The target is a helix-turn-helix domain-containing protein from the Rhizobium/Agrobacterium group.

Target sequence: MGSGPLSLKTVHTPIGDIGMPNNTETPDTQIDLIWGAEEIAKVIGRSARVTFHLLTTGALPARKVGGRWVIERSKLIAFFTGSAS

Starting nanobody, numbered sequentially along the chain: QVQLQESGGGLVQAGGSLRLSCAVSGSGILVNIMGWYRQAPGKQREFVASINYGGSTKYRDSVKGRFTISRDNAKNTVYLQMNSLKPEDTAVYYCNAEVVSLTDRDDIDHYWGQGTQVTVSS

Structure prediction before any mutation:
């Protein structure tokens, strides 16, 4: 049968967030970091001023490394899309 | 239009507990820092506790271990659990919120509640 292990040829499987986890090497297995307040601002669609304020007041799950703010892209997105968790 | 609604004040015996709530209403907003201040008659308003959107807290030293601030971001509501209350905790408690507009790139504003009375009798 189609040998593509994760190919669409085996696809009849539904796309589940749990059910097919042989090693879904999607973004959460790579460190995808956003460096700098201006780059973070672009991702969230806010001004650099507001973004820097949120960073410096500790509102965002970011770290300051070597004088620069850094955050995982997935954490930043989850912060604004899943505030209840 | 941003509004703050406080509740939960009242009269309690020393050693007792109260839970204050403050709900922030408004559309298109991120409620960033929320906190509680208090003012006793004839005294200056003083900081009690704050919590940022990510859950990091700060406390006035005299309330650490007795008061716990928490928040429910889905409801834009902050809570102050006050345990082991003492007569010196008697004051009007004010909610404060820093609000960031999600519809304007540069709006940050600060709002105060009307205050709720806490009275601790000996």
């Amino acid at each position: 049968m189609g040998s593509g292990p994760l190919s669409l040829k085996t696809v009849h499987t539904p796309i589940g967030d749990i059910g097919m986890p042989n090693n879904t090497e999607t973004p959460d297995t790579q460190i995808d970091l956003i460096w700098g307040a201006e780059e973070i601002a672009k991702v969230i669609g806010r001004s650099a001023r507001v973004t820097f304020h949120l960073l410096t007041t500790g509102a965002l799950p970011a770290r300051k490394v070597g004088g620069r703010w850094v955050i995982e892209r997935s954490k930043l997105i989850a912060f604004f899309t899943g505030s209840a968790s | 239009q941003v509004q703050l609604q406080e509740s939960g004040g009242g009269l309690v015996q020393a050693g007792g507990s109260l839970r204050l709530s403050c709900a922030v209403s408004g559309s298109g907003i991120l409620v960033n820092i929320m906190g509680w201040y208090r003012q006793a008659p004839g005294k200056q308003r003083e900081f009690v506790a704050s919590i940022n959107y990510g859950g990091s807290t700060k406390y006035r030293d005299s309330v650490k271990g007795r008061f716990t601030i928490s928040r429910d971001n889905a409801k834009n509501t902050v809570y102050l659990q006050m345990n082991s209350l003492k007569p010196e905790d008697t004051a009007v408690y004010y909610c404060n919120a820093e609000v960031v507009s999600l519809t304007d790139r540069d709006d940050i504003d600060h709002y105060w509640g009307q205050g709720t009375q806490v009275t601790v009798s000996s």

All structures and outcomes described here were computed, and none was tested at the bench.

## Variant 1: positions 103 and 106

In the nanobody's third binding loop, CDR3, Thr103 was swapped to Val and Asp106 to Tyr. Neither had known contacts, since the starting design could not be placed reliably on the target. Predicted affinity fell. The variant had no dependable pose either, leaving the loss unexplained.

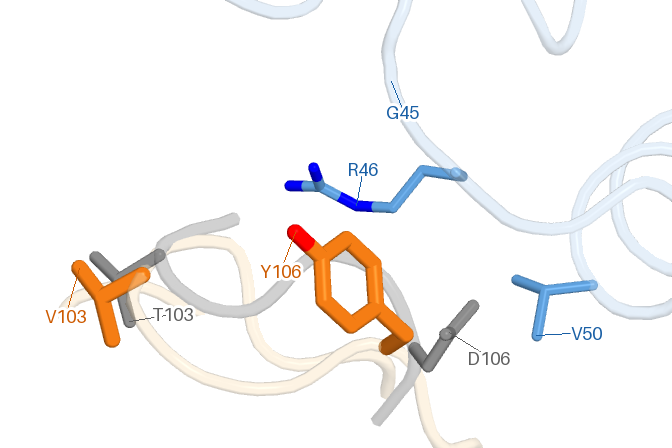
Asp106 to Tyr and Thr103 to Val near target Gly45, Arg46 and Val50, with old side chains gray (overlaid on the new pose), new ones orange and target residues blue. Throughout, dashed lines are the polar contacts of just the one model drawn; the description keeps to bonds found in a majority of the models.

## Variant 2: positions 101 and 106

Ser101 to Arg and Asp106 to Asn made CDR3 more positive, again at positions without established partners. The pair was predicted to weaken binding. The binding mode remained uncertain, so no contact could be blamed.

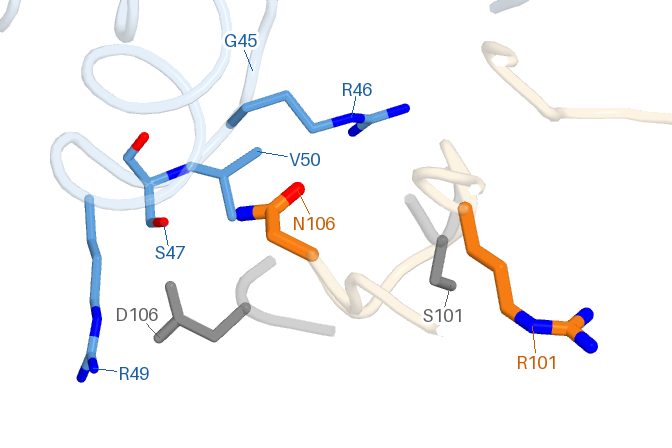
Asp106 to Asn and Ser101 to Arg near target Arg46, Ser47 and Arg49.

## Variant 3: positions 102 and 106

Leu102 to Glu put a charge on a hydrophobic CDR3 position, while Asp106 to Lys reversed another. What the old residues touched was unknown. Predicted affinity was essentially unchanged, and the parent sequence was kept. With neither design firmly placed, this said little about either position.

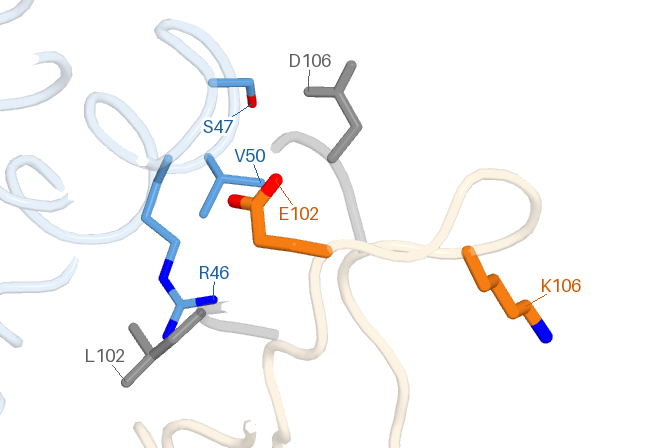
Leu102 to Glu and Asp106 to Lys near target Arg46, Ser47 and Val50, with the old binder overlaid on the new pose.

## Variant 4: positions 102 and 108

Leu102 to Val and Ile108 to Val shortened two hydrophobic CDR3 side chains, neither with an assigned contact. Predicted affinity decreased, and no trustworthy pose emerged to show why.

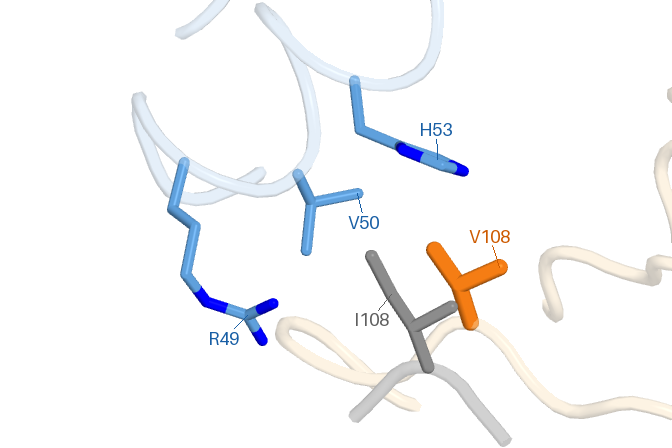
Ile108 to Val near target Arg49, Val50 and His53.

## Variant 5: positions 98 and 106

Glu98 to Tyr and Asp106 to Ser removed two acidic groups from the still unplaced CDR3. The swaps were predicted to destabilize the complex. Lost negative charge may have mattered, but no reliable contacts supported that reading.

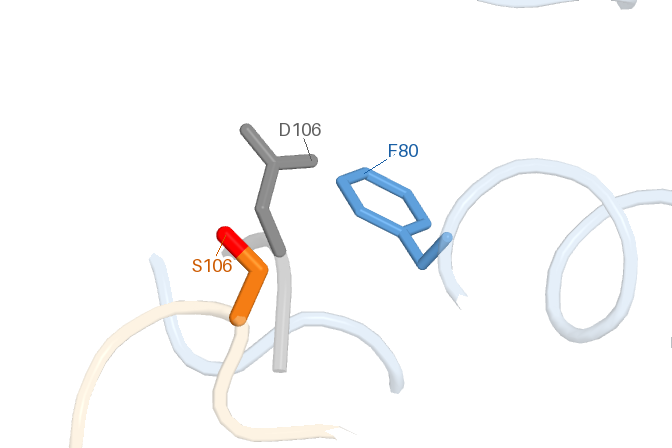
Asp106 to Ser near target Phe80, with the old binder overlaid on the new pose.

## Variant 6: position 108

Ile108 to Arg replaced a branched hydrocarbon in CDR3, its partners undefined, with a long cation. Predicted affinity fell. Although the pose stayed unresolved, both Val and Arg here had now accompanied losses, suggesting that isoleucine's hydrophobic bulk was useful.

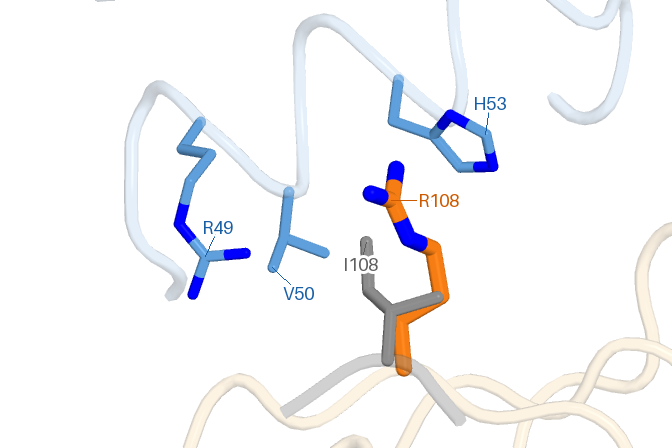
Ile108 to Arg near target Arg49, Val50 and His53.

## Variant 7: positions 53 and 105

Tyr53 to Arg in CDR2 was combined with Arg105 to Tyr in CDR3. Neither old residue had identifiable contacts. Predicted affinity rose, and this variant became the parent sequence.

A credible pose now appeared. Binder Arg53 lay against target Ala59 and Phe79. Binder Tyr105 rested on target Gly45, Arg46 and Ser47, forming a backbone-to-backbone hydrogen bond with the serine. A neutral ring plausibly suited the surroundings of target Arg46 better than another positive charge, though the two swaps could not be credited separately.

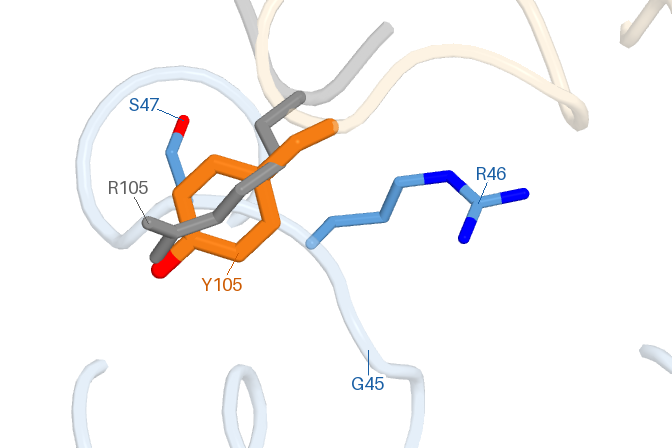
Arg105 to Tyr beside target Gly45, Arg46 and Ser47.

## Variant 8: positions 54 and 104

Gly54 to Asn added a side chain in CDR2, and Asp104 to Glu lengthened one in CDR3. The old residues only grazed target Gly58 and Arg46, respectively. The pair was predicted to strengthen binding, and both were carried forward.

Binder Asn54 settled against target Gly58, perhaps filling space between the two glycines, while binder Glu104 remained marginal. Binder Asp106 gained a hydrogen bond to the backbone of target Ser47 but lost its salt bridge to target Arg49. The backbone bond from binder Tyr105 and the packing of binder Leu30 on target Leu54 also disappeared, so the contacts only partly explained the gain.

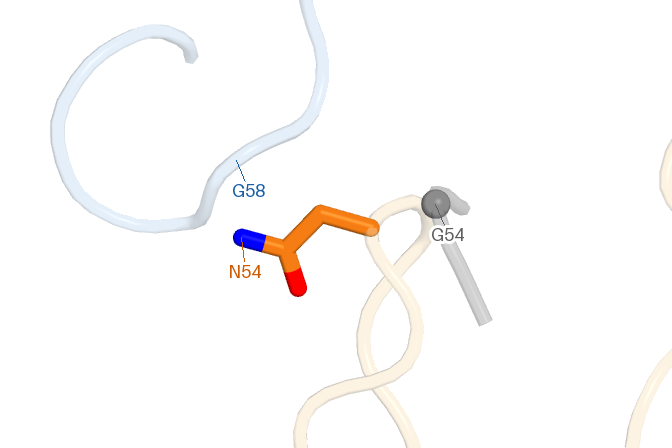
Gly54 to Asn beside target Gly58.

## Variant 9: positions 30 and 103

Leu30 to Ile altered a CDR1 residue that leaned on target Phe79, and Thr103 to Glu altered a CDR3 residue with no persistent contact. Predicted affinity decreased. Binder Ile30 still met target Phe79, and binder Glu103 found no lasting partner. The contacts offered no explanation, although branching nearer the backbone might have fitted position 30 less well.

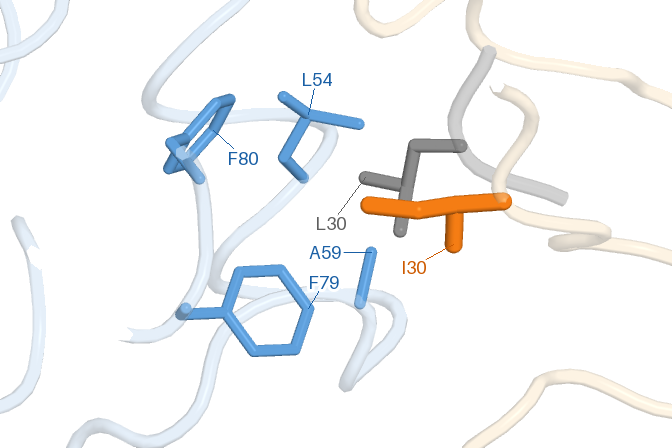
Leu30 to Ile near target Leu54, Ala59, Phe79 and Phe80.

## Variant 10: position 53

Arg53 to Leu removed the charge from a CDR2 residue resting on target Ala59. This single swap was predicted to stabilize the complex and entered the parent sequence.

Binder Leu53 kept the alanine contact. In CDR3, Tyr105 regained its backbone bond to target Ser47, and Ile108 packed against target His53. Binder Asp106 recovered its salt bridge to target Arg49, giving up contacts with target Val50 and the Ser47 backbone. A compact aliphatic side chain probably suited the nonpolar patch around target Ala59 better than arginine, whose charge is costly to shield from water.

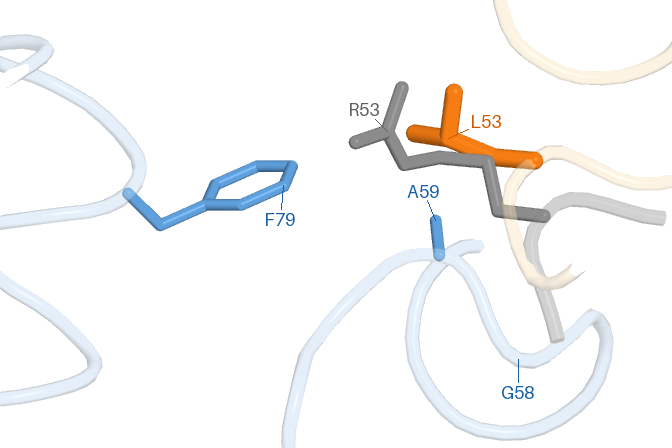
Arg53 to Leu near target Gly58, Ala59 and Phe79.

## Variant 11: positions 52 and 105

Asn52 to Ala removed a CDR2 amide that hydrogen-bonded to the backbone of target Thr57. Tyr105 to Gln removed the CDR3 ring covering target Gly45 through Ser47. Predicted affinity fell.

Binder Ala52 merely packed on target Thr57, and binder Gln105 reached only target Gly45. Binder Leu102 lost its backbone bond to target Arg46, and the Asp106 salt bridge and Ile108 packing went too. New contacts from binder Leu30, Leu53 and Asn54 to target Ala59, Thr57 and Thr56, respectively, apparently could not offset the loosened CDR3.

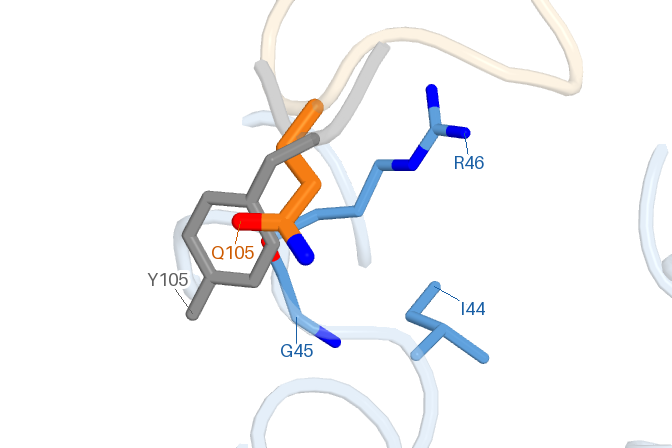
Tyr105 to Gln near target Ile44, Gly45 and Arg46, with the old binder overlaid on the new pose.

## Variant 12: position 103

Thr103 to Val exchanged a hydroxyl for a methyl group at a CDR3 residue that just brushed target Arg46. The swap was predicted to weaken binding.

Valine remained equally peripheral, but its neighbors rearranged. Binder Asp106 traded its salt bridge to target Arg49 for contacts with target Val50 and the Ser47 backbone, and a different hydrogen bond replaced the backbone pairing of binder Tyr105 with that serine. The effect therefore seemed indirect, acting through the loop's shape.

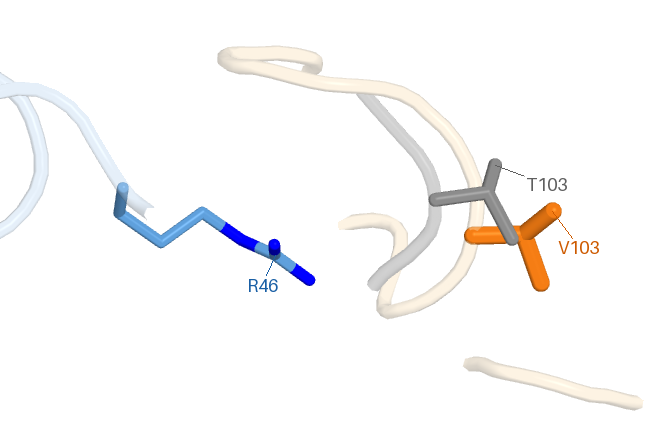
Thr103 to Val beside target Arg46.

## Variant 13: positions 103 and 107

Thr103 to Val was now paired with Asp107 to Tyr, also in CDR3. The threonine had skimmed target Arg46, and the aspartate target Arg49 and Val50. Predicted affinity increased, and both swaps joined the parent sequence.

Both new side chains stayed at the rim, but binder Val100 now packed on target Leu54, and the salt bridge and backbone pairing survived. Because Val103 alone had been unfavorable, Tyr107 made the difference in this background, perhaps by steadying the loop. Tyr107 was not tried with Thr103.

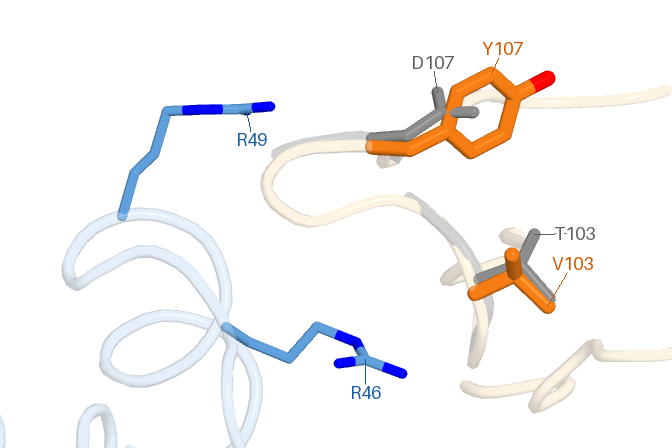
Asp107 to Tyr and Thr103 to Val near target Arg46 and Arg49.

## Variant 14: positions 32 and 106

Asn32 to Asp charged a CDR1 residue that hydrogen-bonded to target Thr57. Asp106 to Ala truncated the CDR3 residue that packed on and hydrogen-bonded to target Ser47 and formed the salt bridge with target Arg49. Predicted affinity fell sharply, and the nanobody could no longer be placed reliably.

Alanine cannot make those polar bonds, and aspartate lacks asparagine's side-chain hydrogen bond donor. Either swap, or both, could have removed an anchor.

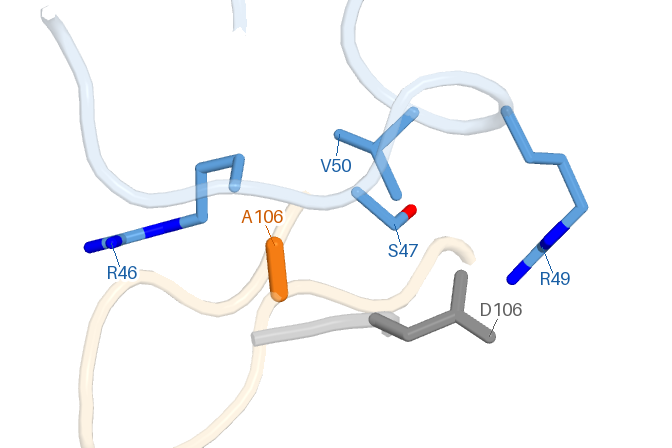
Asp106 to Ala near target Arg46, Ser47, Arg49 and Val50, with the variant overlaid on the earlier pose.

## Variant 15: positions 105 and 106

Tyr105 to Ser and Asp106 to Glu changed the adjacent CDR3 residues that together gripped target Gly45 through Ser47 and Arg49. The pair was predicted to destabilize the complex severely.

Binder Ser105 scarcely reached target Arg46. Binder Glu106 hydrogen-bonded to target Ser47 but made no salt bridge. Binder Leu30 also left target Leu54, and binder Glu104 lost a backbone bond to target Arg46. Keeping the negative charge was not enough, possibly because the fit depended on the ring, on aspartate's shorter reach, or on both.

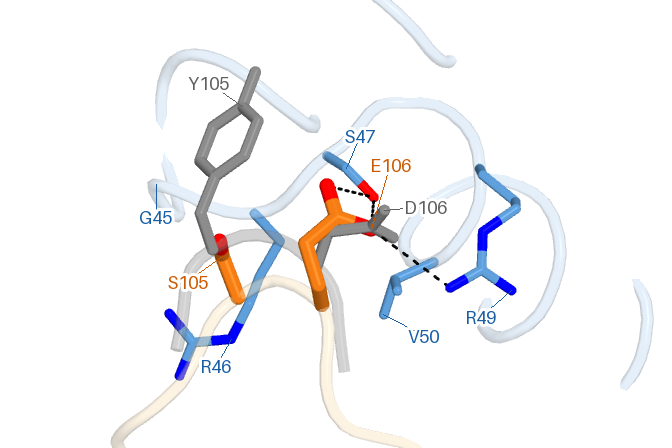
Asp106 to Glu and Tyr105 to Ser near target Gly45, Arg46, Ser47 and Arg49.

## Variant 16: positions 52 and 54

In CDR2, Asn52 to Thr changed the residue bonded to the backbone of target Thr57, and Asn54 to His changed the one resting on target Gly58. Predicted affinity decreased.

Binder Thr52 made only glancing contact. Binder His54 packed on target Ala59 and bonded to its backbone, while binder Leu30 lost target Leu54. As with Ala52, the bond to target Thr57 vanished, suggesting that asparagine's reach mattered, although neither replacement was tried alone.

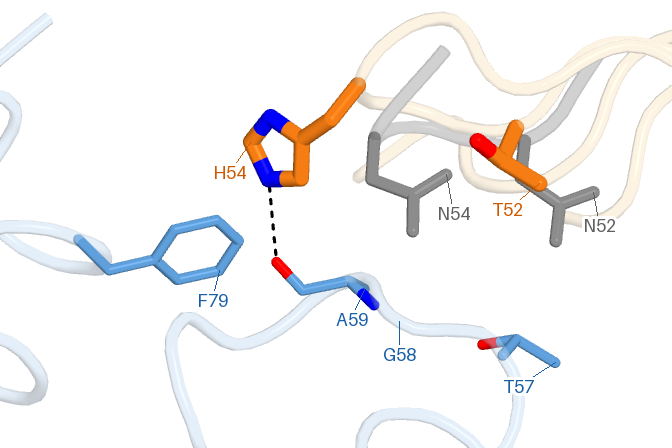
Asn54 to His and Asn52 to Thr near target Thr57, Gly58, Ala59 and Phe79.

## The preferred design

Variant 13 was the best overall, carrying Tyr53 to Leu, Gly54 to Asn, Thr103 to Val, Asp104 to Glu, Arg105 to Tyr and Asp107 to Tyr. Its predicted affinity was far above that of the starting nanobody, and its interface was modelled with moderate confidence.

Final sequence: QVQLQESGGGLVQAGGSLRLSCAVSGSGILVNIMGWYRQAPGKQREFVASINLNGSTKYRDSVKGRFTISRDNAKNTVYLQMNSLKPEDTAVYYCNAEVVSLVEYDYIDHYWGQGTQVTVSS

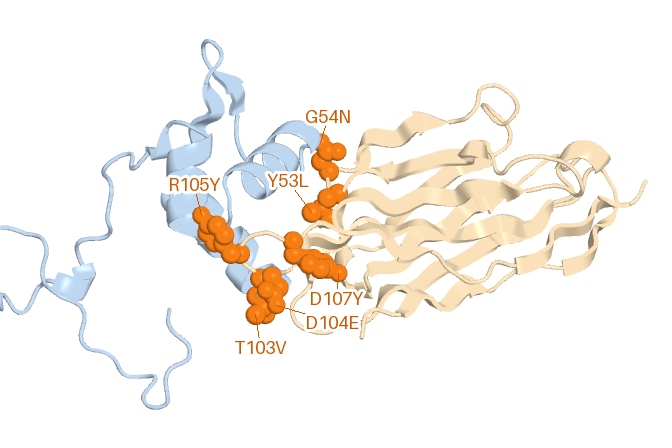
The final complex, with the target pale blue, the binder pale orange and side chains that differ from the start as orange spheres.

The predictions favored a CDR3 fitted closely to the target's Gly45 to Arg49 segment. Binder Tyr105 supplied a neutral ring, Asp106 a short acid for target Ser47 and Arg49, and the backbone at positions 101, 102 and 104 hydrogen bonds to target Arg46. At the rim, binder Val103 was favored only alongside Tyr107.

The target's nonpolar surfaces were matched by aliphatic binder residues: Leu30 on Leu54 and Phe79, Leu53 on Ala59 and Phe79, Val100 on Leu54, Leu102 on Phe80 and Ala84, and Ile108 on Val50 and His53. Binder Glu98 also hydrogen-bonded to target His53. Around target Thr57 and Gly58, the favored arrangement was binder asparagines at 32, 52 and 54, supported by packing from Ile33.

The predictions argued against arginine at binder positions 53 and 108. With the caution that these swaps came in pairs, they also argued against losing the ring at 105, replacing Asp106, charging position 32 or shortening Asn52.